Researcher: The target is the cyclic di-GMP phosphodiesterase response regulator RpfG from Desulfovibrionaceae: MLKGREELLRIIRTISIGGPADGIEALTGPEYDPDIQELAEAVALMLAKIEAREDRLEQLLAKIRSDMVNTITAVAHALGARDAYTEGHGERVGVYARRLAQRLGLPAAEVERIRIAGTLHDIGKIGFSDRIFNSEDTPLTKEMVDEIHRHPEWGRDILKNLDFLGPALEYVYAHHELMDGSGYPRGLKGEDIPLGARILCVADYFDAMTTDRPYQRGRSVDEAFAILRSLAGTSLDADLVETFILEVEEDGTVQKP

The starting binder is a nanobody: DVQLVESGGGLVQPGGSLRLSCAASGDISYILFYGWYRQAPGKQRELVATINKNGNSGYADSVKGRFTISRDNAKNTVYLQMNSLRPEDTAVYYCNAASDIGGFYFYDYWGQGTLVTVSS

Folding the sequences together gives this model.
């Protein structure tokens, strides 16, 4: 019976079910049979190569995810060519939402999900008819308002096959839900609205109020804060509104590129 | 379409009171909040007070304690009670209503204004 044979087999069986390789390097010691030493060295080398390949696969997946977000963002920027307000809006909302999420102390992965959802939240506007883009100077009809109200659902539908988005997809779908249940598309109320979507809603309202449009100048920051406070507790999450106002007061508004 | 009609403006002596009214009509179901703004000659329009659909209100510092915004949901009317009026309150007062038309625009509606004059 070769010294270390049973221990080597135990370690190999542990590895085969996804367990640790602890002890494999000890079997390369001089007290073990030369055949066991050679096998242990081969197993250790194979494990090092497997670990290196797993690390590289994780890096490649992260790059693919980043490239997918950048590609979809580029499509969203092309949408902005039809509407001066929409140009840059998604990126500003993503930055505002990230800053709010960071101030709340959310985990870094969740902060990045919220930033991505903010950047992409309006992708569903690509489905708008030309009449929506051609109506800047006239009051909107009920039919046009109903069409506009579908963009969160259309955004979810565009993005639904991107599994890496995870909870961010739900944030895009719910970013127009209001705390009193008067929002859309589902009429979610209060804490049934995901925190990430509530964060997007505050950021979106602020950017919408403070950004110039061809037919309307943006409101001042102080005016926008007064309006956000008046909407707190009914349309907007009150704690998020106060945290957002503090964040903007300390670090300023997002600059246009 | 939403229509806002102000009333109640006029001439008043310093220290007097006025009550402005803003009657809203049309497709008002999407209105998130109402506000009163004022514009004195040669000055920019400034926010005076806001009120949301639940009656939560906000005020500019210059009017806090003297002005009260309120609403009557049954009549779709927003009020501005102005007490202890001063000459610097002289302005055209505008009613504003804003709707969230969902991720594309805040759509603002404005009345034609009502003049308030506080004579010295």
């Amino acid at each position: 019976m070769l010294k270390g044979r049973e221990e080597l087999l135990r370690i190999i069986r542990t590895i085969s079910i996804g367990g640790p390789a602890d002890g494999i390097e000890a079997l390369t010691g001089p007290e073990y049979d030369p055949d066991i030493q050679e096998l242990a060295e081969a197993v250790a080398l194979m494990l090092a190569k497997i670990e290196a390949r797993e690390d590289r696969l994780e890096q490649l997946l992260a790059k693919i995810r980043s490239d997918m977000v950048n590609t979809i963002t580029a499509v969203a920027h092309a949408l902005g060519a039809r509407d001066a307000y929409t140009e840059g809006h998604g990126e500003r909302v993503g930055v505002y939402a990230r800053r709010l999420a960071q101030r709340l102390g959310l985990p870094a992965a969740e902060v990045e999900r919220i930033r991505i959802a903010g950047t992409l939240h309006d992708i569903g506007k690509i489905g708008f008819s030309d009449r929506i883009f051609n109506s800047e100077d006239t009051p909107l009809t009920k039919e046009m308002v109903d069409e506009i109200h579908r963009h969160p659902e259309w955004g979810r539908d565009i993005l639904k096959n991107l599994d890496f988005l995870g909870p961010a997809l739900e944030y895009v779908y719910a970013h127009h839900e209001l705390m009193d249940g008067s929002g859309y598309p589902r009429g979610l109320k209060g804490e049934d609205i995901p925190l990430g979507a509530r964060i997007l809603c505050v950021a979106d309202y602020f950017d919408a109020m403070t950004t110039d449009r061809p037919y309307q100048r943006g409101r001042s920051v102080d005016e926008a804060f007064a309006i956000l406070r008046s909407l707190a507790g009914t349309s907007l999450d009150a704690d998020l509104v106060e945290t957002f106002i503090l964040e903007v007061e300390e670090d300023g508004t997002v600059q246009k590129p | 379409d939403v229509q806002l009609v102000e009333s109640g403006g006029g001439l008043v002596q310093p220290g007097g009171s006025l009550r402005l009214s803003c009657a809203a009509s049309g497709d008002i179901s999407y209105i998130l909040f109402y506000g009163w703004y004022r514009q004195a000659p040669g000055k920019q329009r400034e926010l005076v007070a806001t009120i949301n659909k639940n009656g939560n209100s906000g005020y500019a510092d210059s009017v806090k304690g003297r002005f009260t915004i309120s609403r009557d949901n049954a009549k779709n009317t927003v009020y501005l009670q102005m007490n202890s009026l001063r000459p610097e309150d002289t302005a055209v007062y505008y009613c504003n209503a804003a709707s969230d038309i969902g991720g594309f625009y805040f759509y603002d509606y404005w009345g034609q204004g009502t003049l308030v004059t506080v004579s010295s």

Where does it sit?

Modeller: On a mostly helical surface. Numbering each chain sequentially, without an antibody scheme, the binder's CDR3 places Phe104 against target Phe128, Ile132 and Phe133, and Phe106 against Ala208 and Met209. CDR2 reaches target Asp180, Ser230 and Thr234. All structures and outcomes here are computed predictions, not measurements.

Researcher: Is binding lost in the first trial, Phe33Tyr + Phe104Trp?

Modeller: No, it's predicted to be preserved. Binder Tyr33 adds a hydrogen bond to target Arg219, and Trp104 shifts from target Ile132 and Phe133 towards Tyr85 and Thr86, while some CDR2 contacts disappear. The starting design stays.

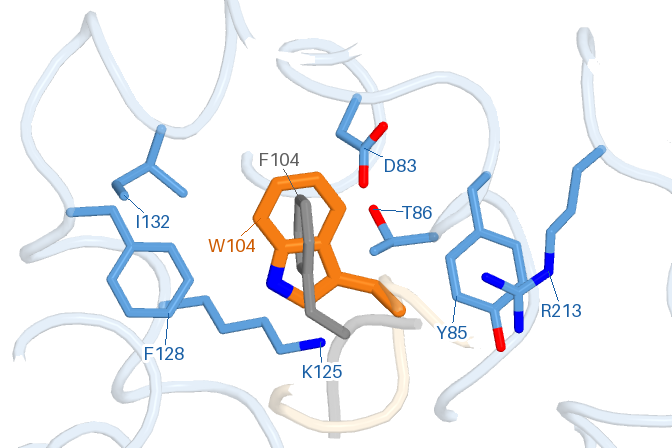
Phe104Trp, with the old side chain gray, the new one orange, and target residues including Tyr85 and Phe128 blue. Dashes in these pictures mark polar contacts in a single prediction; some don't hold up in repeat predictions, and the text doesn't count them.

Researcher: Characterise the effect of Lys53Glu + Phe106Glu.

Modeller: Unfavourable: predicted binding suffers. Binder position 53 loses its salt bridge to target Asp180 and hydrogen bond to Ser182, while position 106 leaves target Ala208 and Met209 for Arg213. Negative charge plausibly suits neither an acidic neighbour nor a nonpolar patch, though either substitution could be responsible.

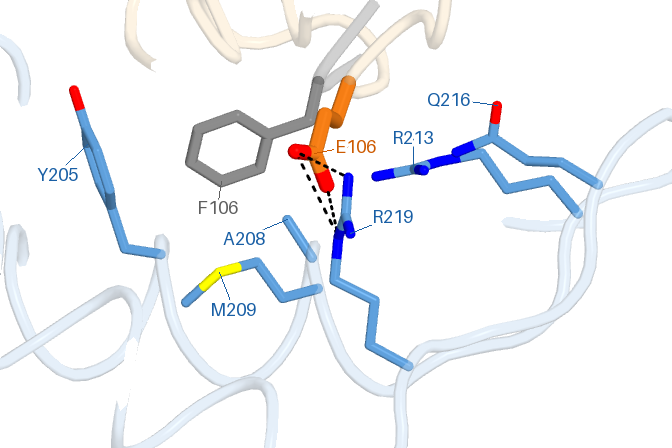
Phe106Glu, with target Ala208, Met209 and Arg213.

Researcher: What's the effect of Tyr105Phe + Tyr107Ser?

Modeller: Neutral, as modelled. Binder Ser107 gives up packing against target Thr138 and Leu140, while Phe105 settles against target Ile132, Leu140 and Ile148, perhaps compensating.

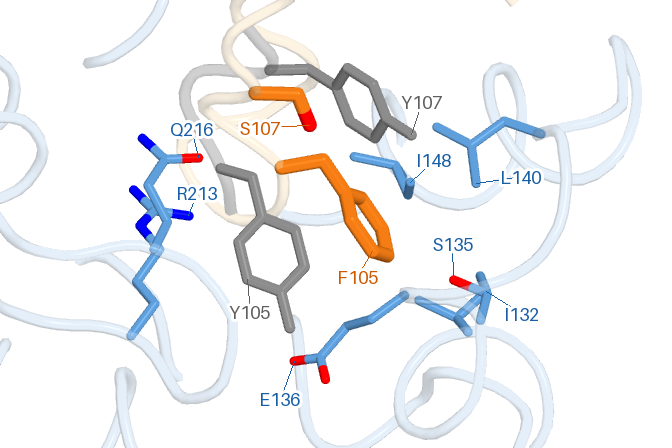
Tyr105Phe + Tyr107Ser, with target Ile132, Leu140 and Ile148.

Researcher: Does Ile101Val + Asp108Glu cost any binding?

Modeller: No, it's expected to hold. Both substitutions conserve the chemistry: valine still meets target Leu140 and Val145, and glutamate keeps the hydrogen bond to Gln216 and salt bridge to Arg219.

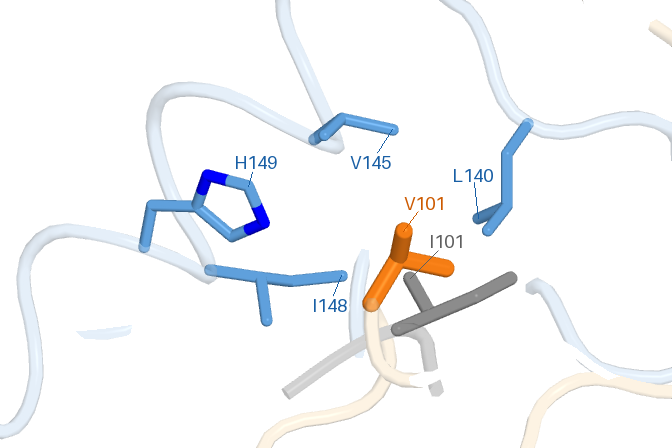
Ile101Val, with target Leu140 and Val145.

Researcher: How would you characterise Asn54His + Asn96Glu?

Modeller: Neutral: predicted binding is unaltered. The histidine stays against target Thr234 and adds a hydrogen bond to Asp180, and the glutamate turns a marginal contact with target Arg219 into a salt bridge. The cost of taking polar groups out of water may offset these gains.

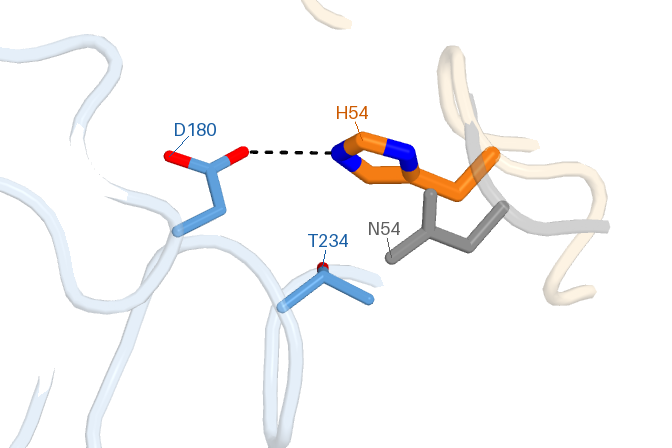
Asn54His, with target Asp180 and Thr234.

Researcher: Lys53Arg + Asp100Pro?

Modeller: Neutral, by prediction. The arginine keeps the hydrogen bond to target Ser182 without the Asp180 salt bridge. The proline rests against target Tyr205 but cannot hydrogen-bond as aspartate does. Neither lost interaction seems essential.

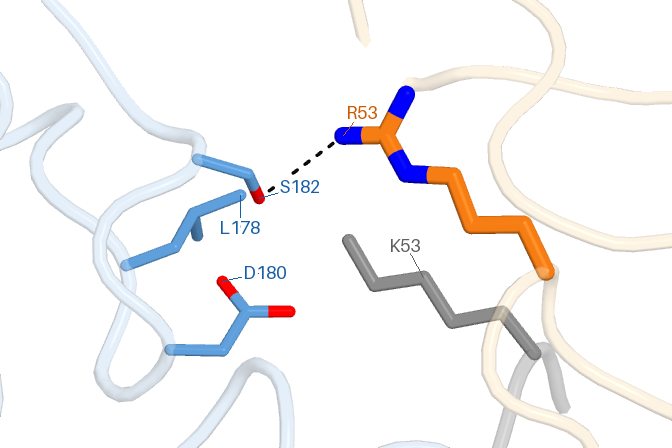
Lys53Arg, with target Asp180 and Ser182.

Researcher: Is binding lost with Asp100Asn + Ile101Leu?

Modeller: No, computed binding is preserved. The asparagine only grazes target Tyr205, and the leucine keeps target Leu140 but lets go of Val145, so those losses appear tolerable.

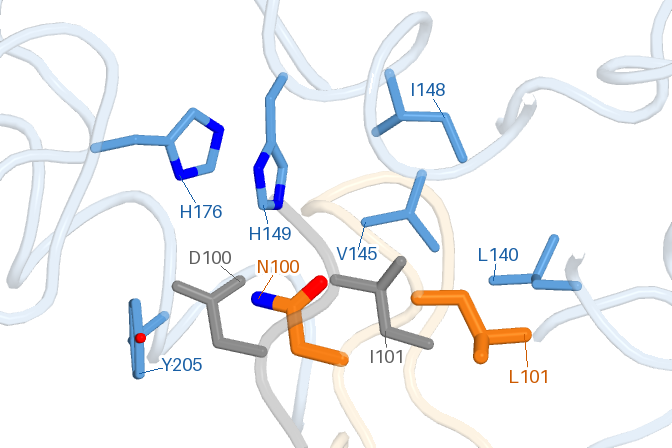
Asp100Asn + Ile101Leu, with target Leu140, Val145 and Tyr205.

Researcher: Characterise the effect of Leu32Lys + Phe106Met.

Modeller: Neutral: modelled binding is much the same. The lysine retains target Tyr205, reaches Leu231 and hydrogen-bonds to Ser235. The methionine trades target Ala208 for Tyr205 while keeping Met209, suggesting that a flexible nonpolar chain can replace the ring.

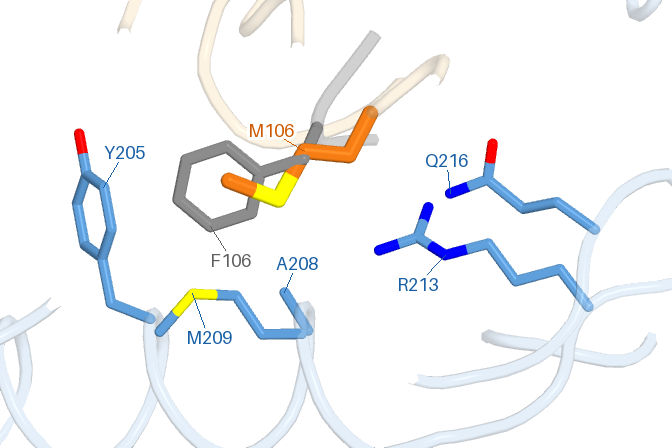
Phe106Met, with target Tyr205, Ala208 and Met209.

Researcher: What does Phe104Tyr + Phe106His do?

Modeller: Negative, for predicted binding. The tyrosine hydrogen-bonds to target Asp83 but leaves Lys125, Phe128, Ile132 and Phe133. The histidine abandons target Ala208 and Met209 for Arg213. More polar rings probably suit these patches poorly, although the substitutions' effects cannot be separated.

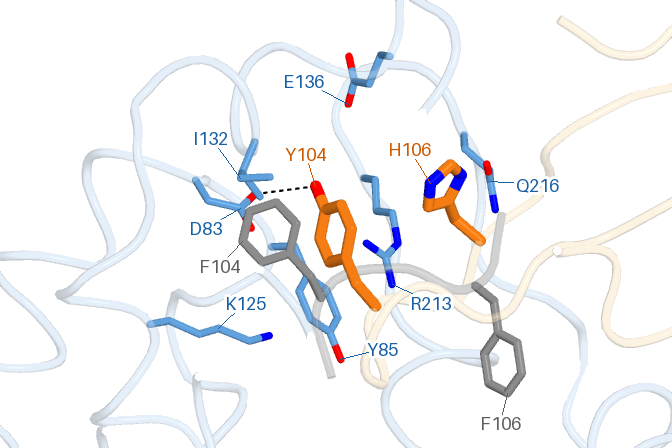
Phe104Tyr + Phe106His, with target Asp83, Ile132 and Arg213.

Researcher: Is binding lost with Gly102Ala + Asp108Ser?

Modeller: Yes, predicted binding declines. Beforehand, the glycine backbone hydrogen-bonds to target Tyr184, and the aspartate engages target Gln216 and Arg219. The variant cannot be placed reliably, so crowding by the added methyl group and loss of the charge pair are only guesses.

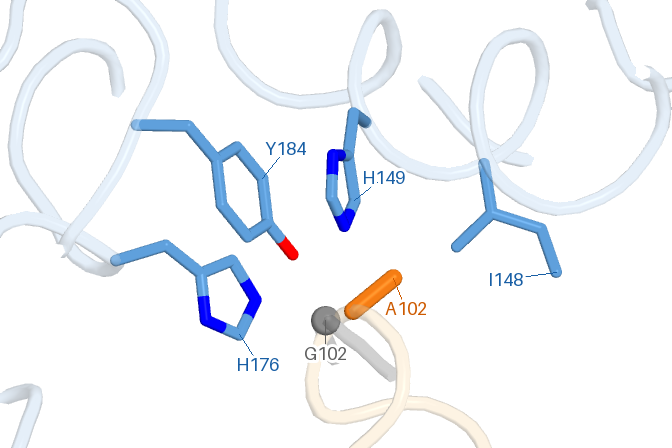
Gly102Ala, with target His176 and Tyr184.

Researcher: How would you describe Ile101Met + Asp108Trp?

Modeller: Neutral: no real change in binding is expected. The methionine keeps target Leu140 but not Val145. The tryptophan lies against target Met209, Gln216, Arg219 and Ile227, which may make up for the missing salt bridge.

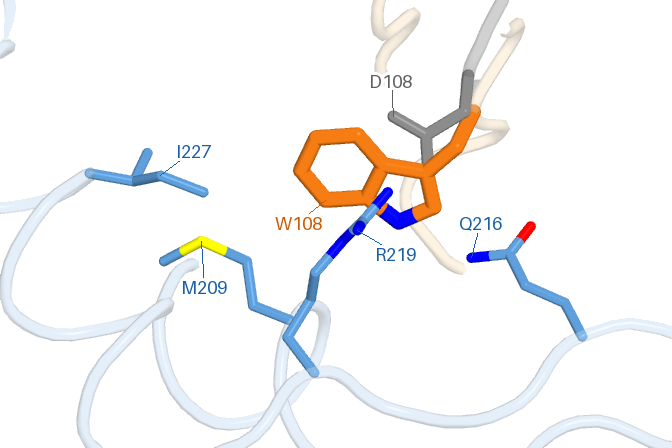
Asp108Trp, with target Met209, Gln216, Arg219 and Ile227.

Researcher: A verdict on Phe33Trp + Thr50His?

Modeller: Neutral, as computed. The larger ring still meets target Ile227, and the histidine firms up a faint contact with target Ser230. The starting sequence remains the best design so far.

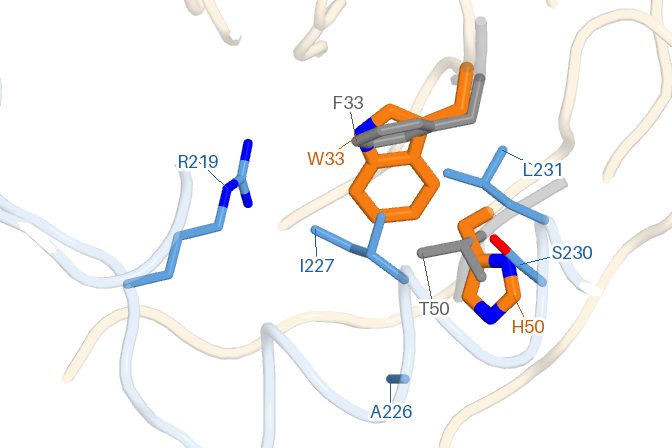
Phe33Trp + Thr50His, with target Ile227 and Ser230.

Researcher: Is binding lost with Asp100Phe + Ile101Leu?

Modeller: No, it's predicted to be gained. The phenylalanine exchanges a hydrogen bond to target Tyr205 for packing against His176, Asp204, Tyr205 and Ala208, while the leucine keeps target Leu140. The same leucine brings no gain alongside Asp100Asn, which points to the ring, probably because it fills this recess. Both substitutions carry forward.

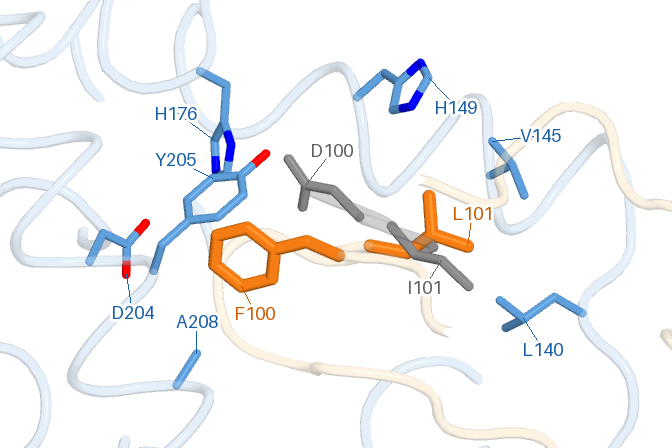
Asp100Phe + Ile101Leu, with target Leu140, His176, Asp204 and Tyr205.

Researcher: Characterise Asn52Gly + Ser57Ala on that background.

Modeller: Strongly favourable: predicted binding improves greatly, and both are kept. The contacts don't readily explain it. The glycine gives up hydrogen bonds to target Ser230 and Thr234, and binder position 57 has no lasting contact before or after. Binder Thr50 now meets target Ala226, so CDR2 may settle differently, but neither substitution can be credited alone.

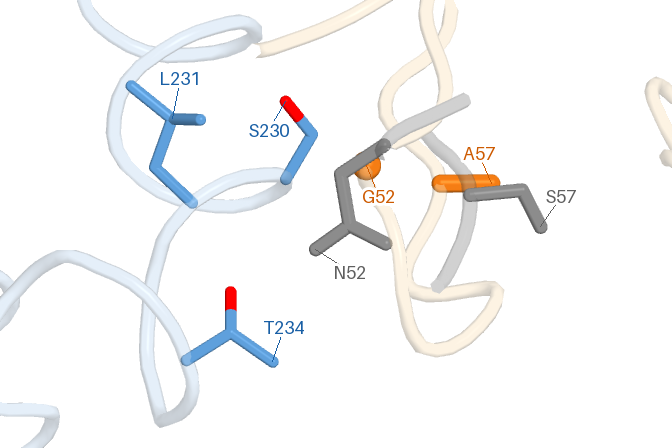
Asn52Gly + Ser57Ala, with target Ser230, Leu231 and Thr234.

Researcher: What's the effect of adding Ser99Gln + Tyr105Gly?

Modeller: Positive, by prediction. The glutamine brushes target Leu140 and Val145, where serine has no steady partner, and the glycine sheds the tyrosine's packing against target Arg213. Binder Phe104 gains contact with target Asp83, Phe128 and Ile148, so the pair may help the loop seat that ring. Both join the best design so far.

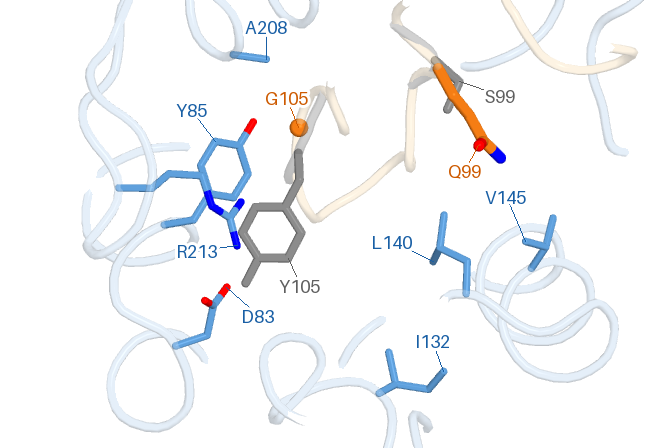
Ser99Gln + Tyr105Gly, with target Leu140, Val145 and Arg213.

Researcher: Does binding fall with Ile51Thr + Asn56Gly?

Modeller: No, it's predicted to hold. Binder position 51 still just skims target Ser230. The glycine loses packing there and a hydrogen bond to the target's Ala232 backbone, while binder Phe33 gains contact with target Arg219. Neither substitution is kept.

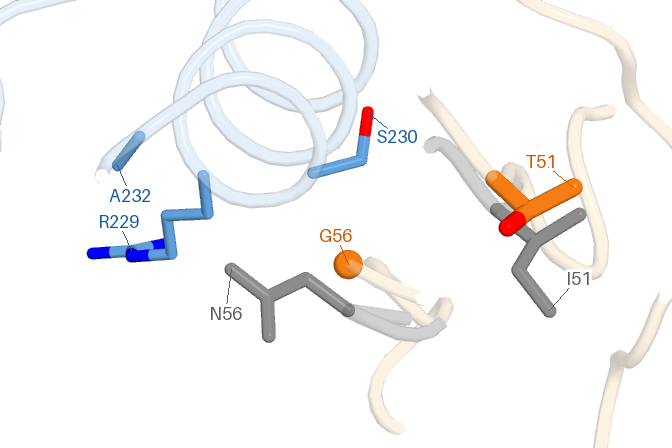
Ile51Thr + Asn56Gly, with target Ser230 and Ala232.

Researcher: Which design is best overall?

Modeller: The one with Asn52Gly + Ser57Ala + Ser99Gln + Asp100Phe + Ile101Leu + Tyr105Gly. Its interface is confidently modelled, and it is predicted to bind far better than the start: DVQLVESGGGLVQPGGSLRLSCAASGDISYILFYGWYRQAPGKQRELVATIGKNGNAGYADSVKGRFTISRDNAKNTVYLQMNSLRPEDTAVYYCNAAQFLGGFGFYDYWGQGTLVTVSS

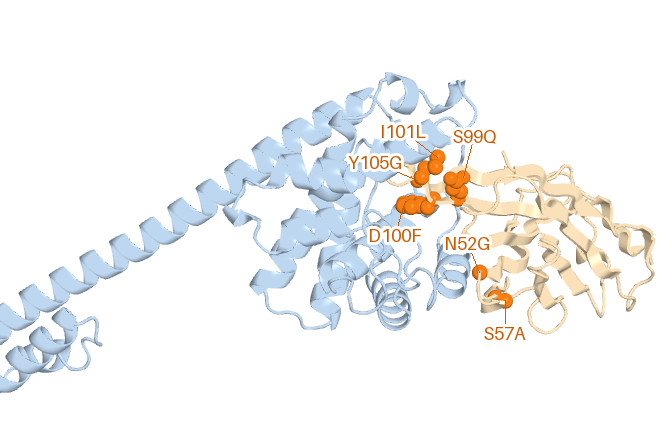
The final complex, with the target pale blue, the binder pale orange and the substituted side chains as orange spheres.

Researcher: What does this target want from a binder?

Modeller: The predictions favour a hydrophobic CDR3. That means phenylalanine at binder position 100 against target His176 and Tyr205, an aliphatic chain at 101 against Leu140, phenylalanine or tryptophan at 104 by Phe128, and phenylalanine or methionine at 106 on Met209. They also favour the binder pairs Gly52 with Ala57 and Gln99 with Gly105, possibly for loop fit.

Around that core, binder Lys53 pairs with target Asp180, and binder Asp108 with target Arg219, although arginine at 53 and glutamate or tryptophan at 108 are tolerated. Extra polar contacts do not reliably improve predicted binding.

The binder changes to avoid, each seen only as a pair, are glutamates at 53 and 106, more polar rings at 104 and 106, and alanine at 102 with serine at 108.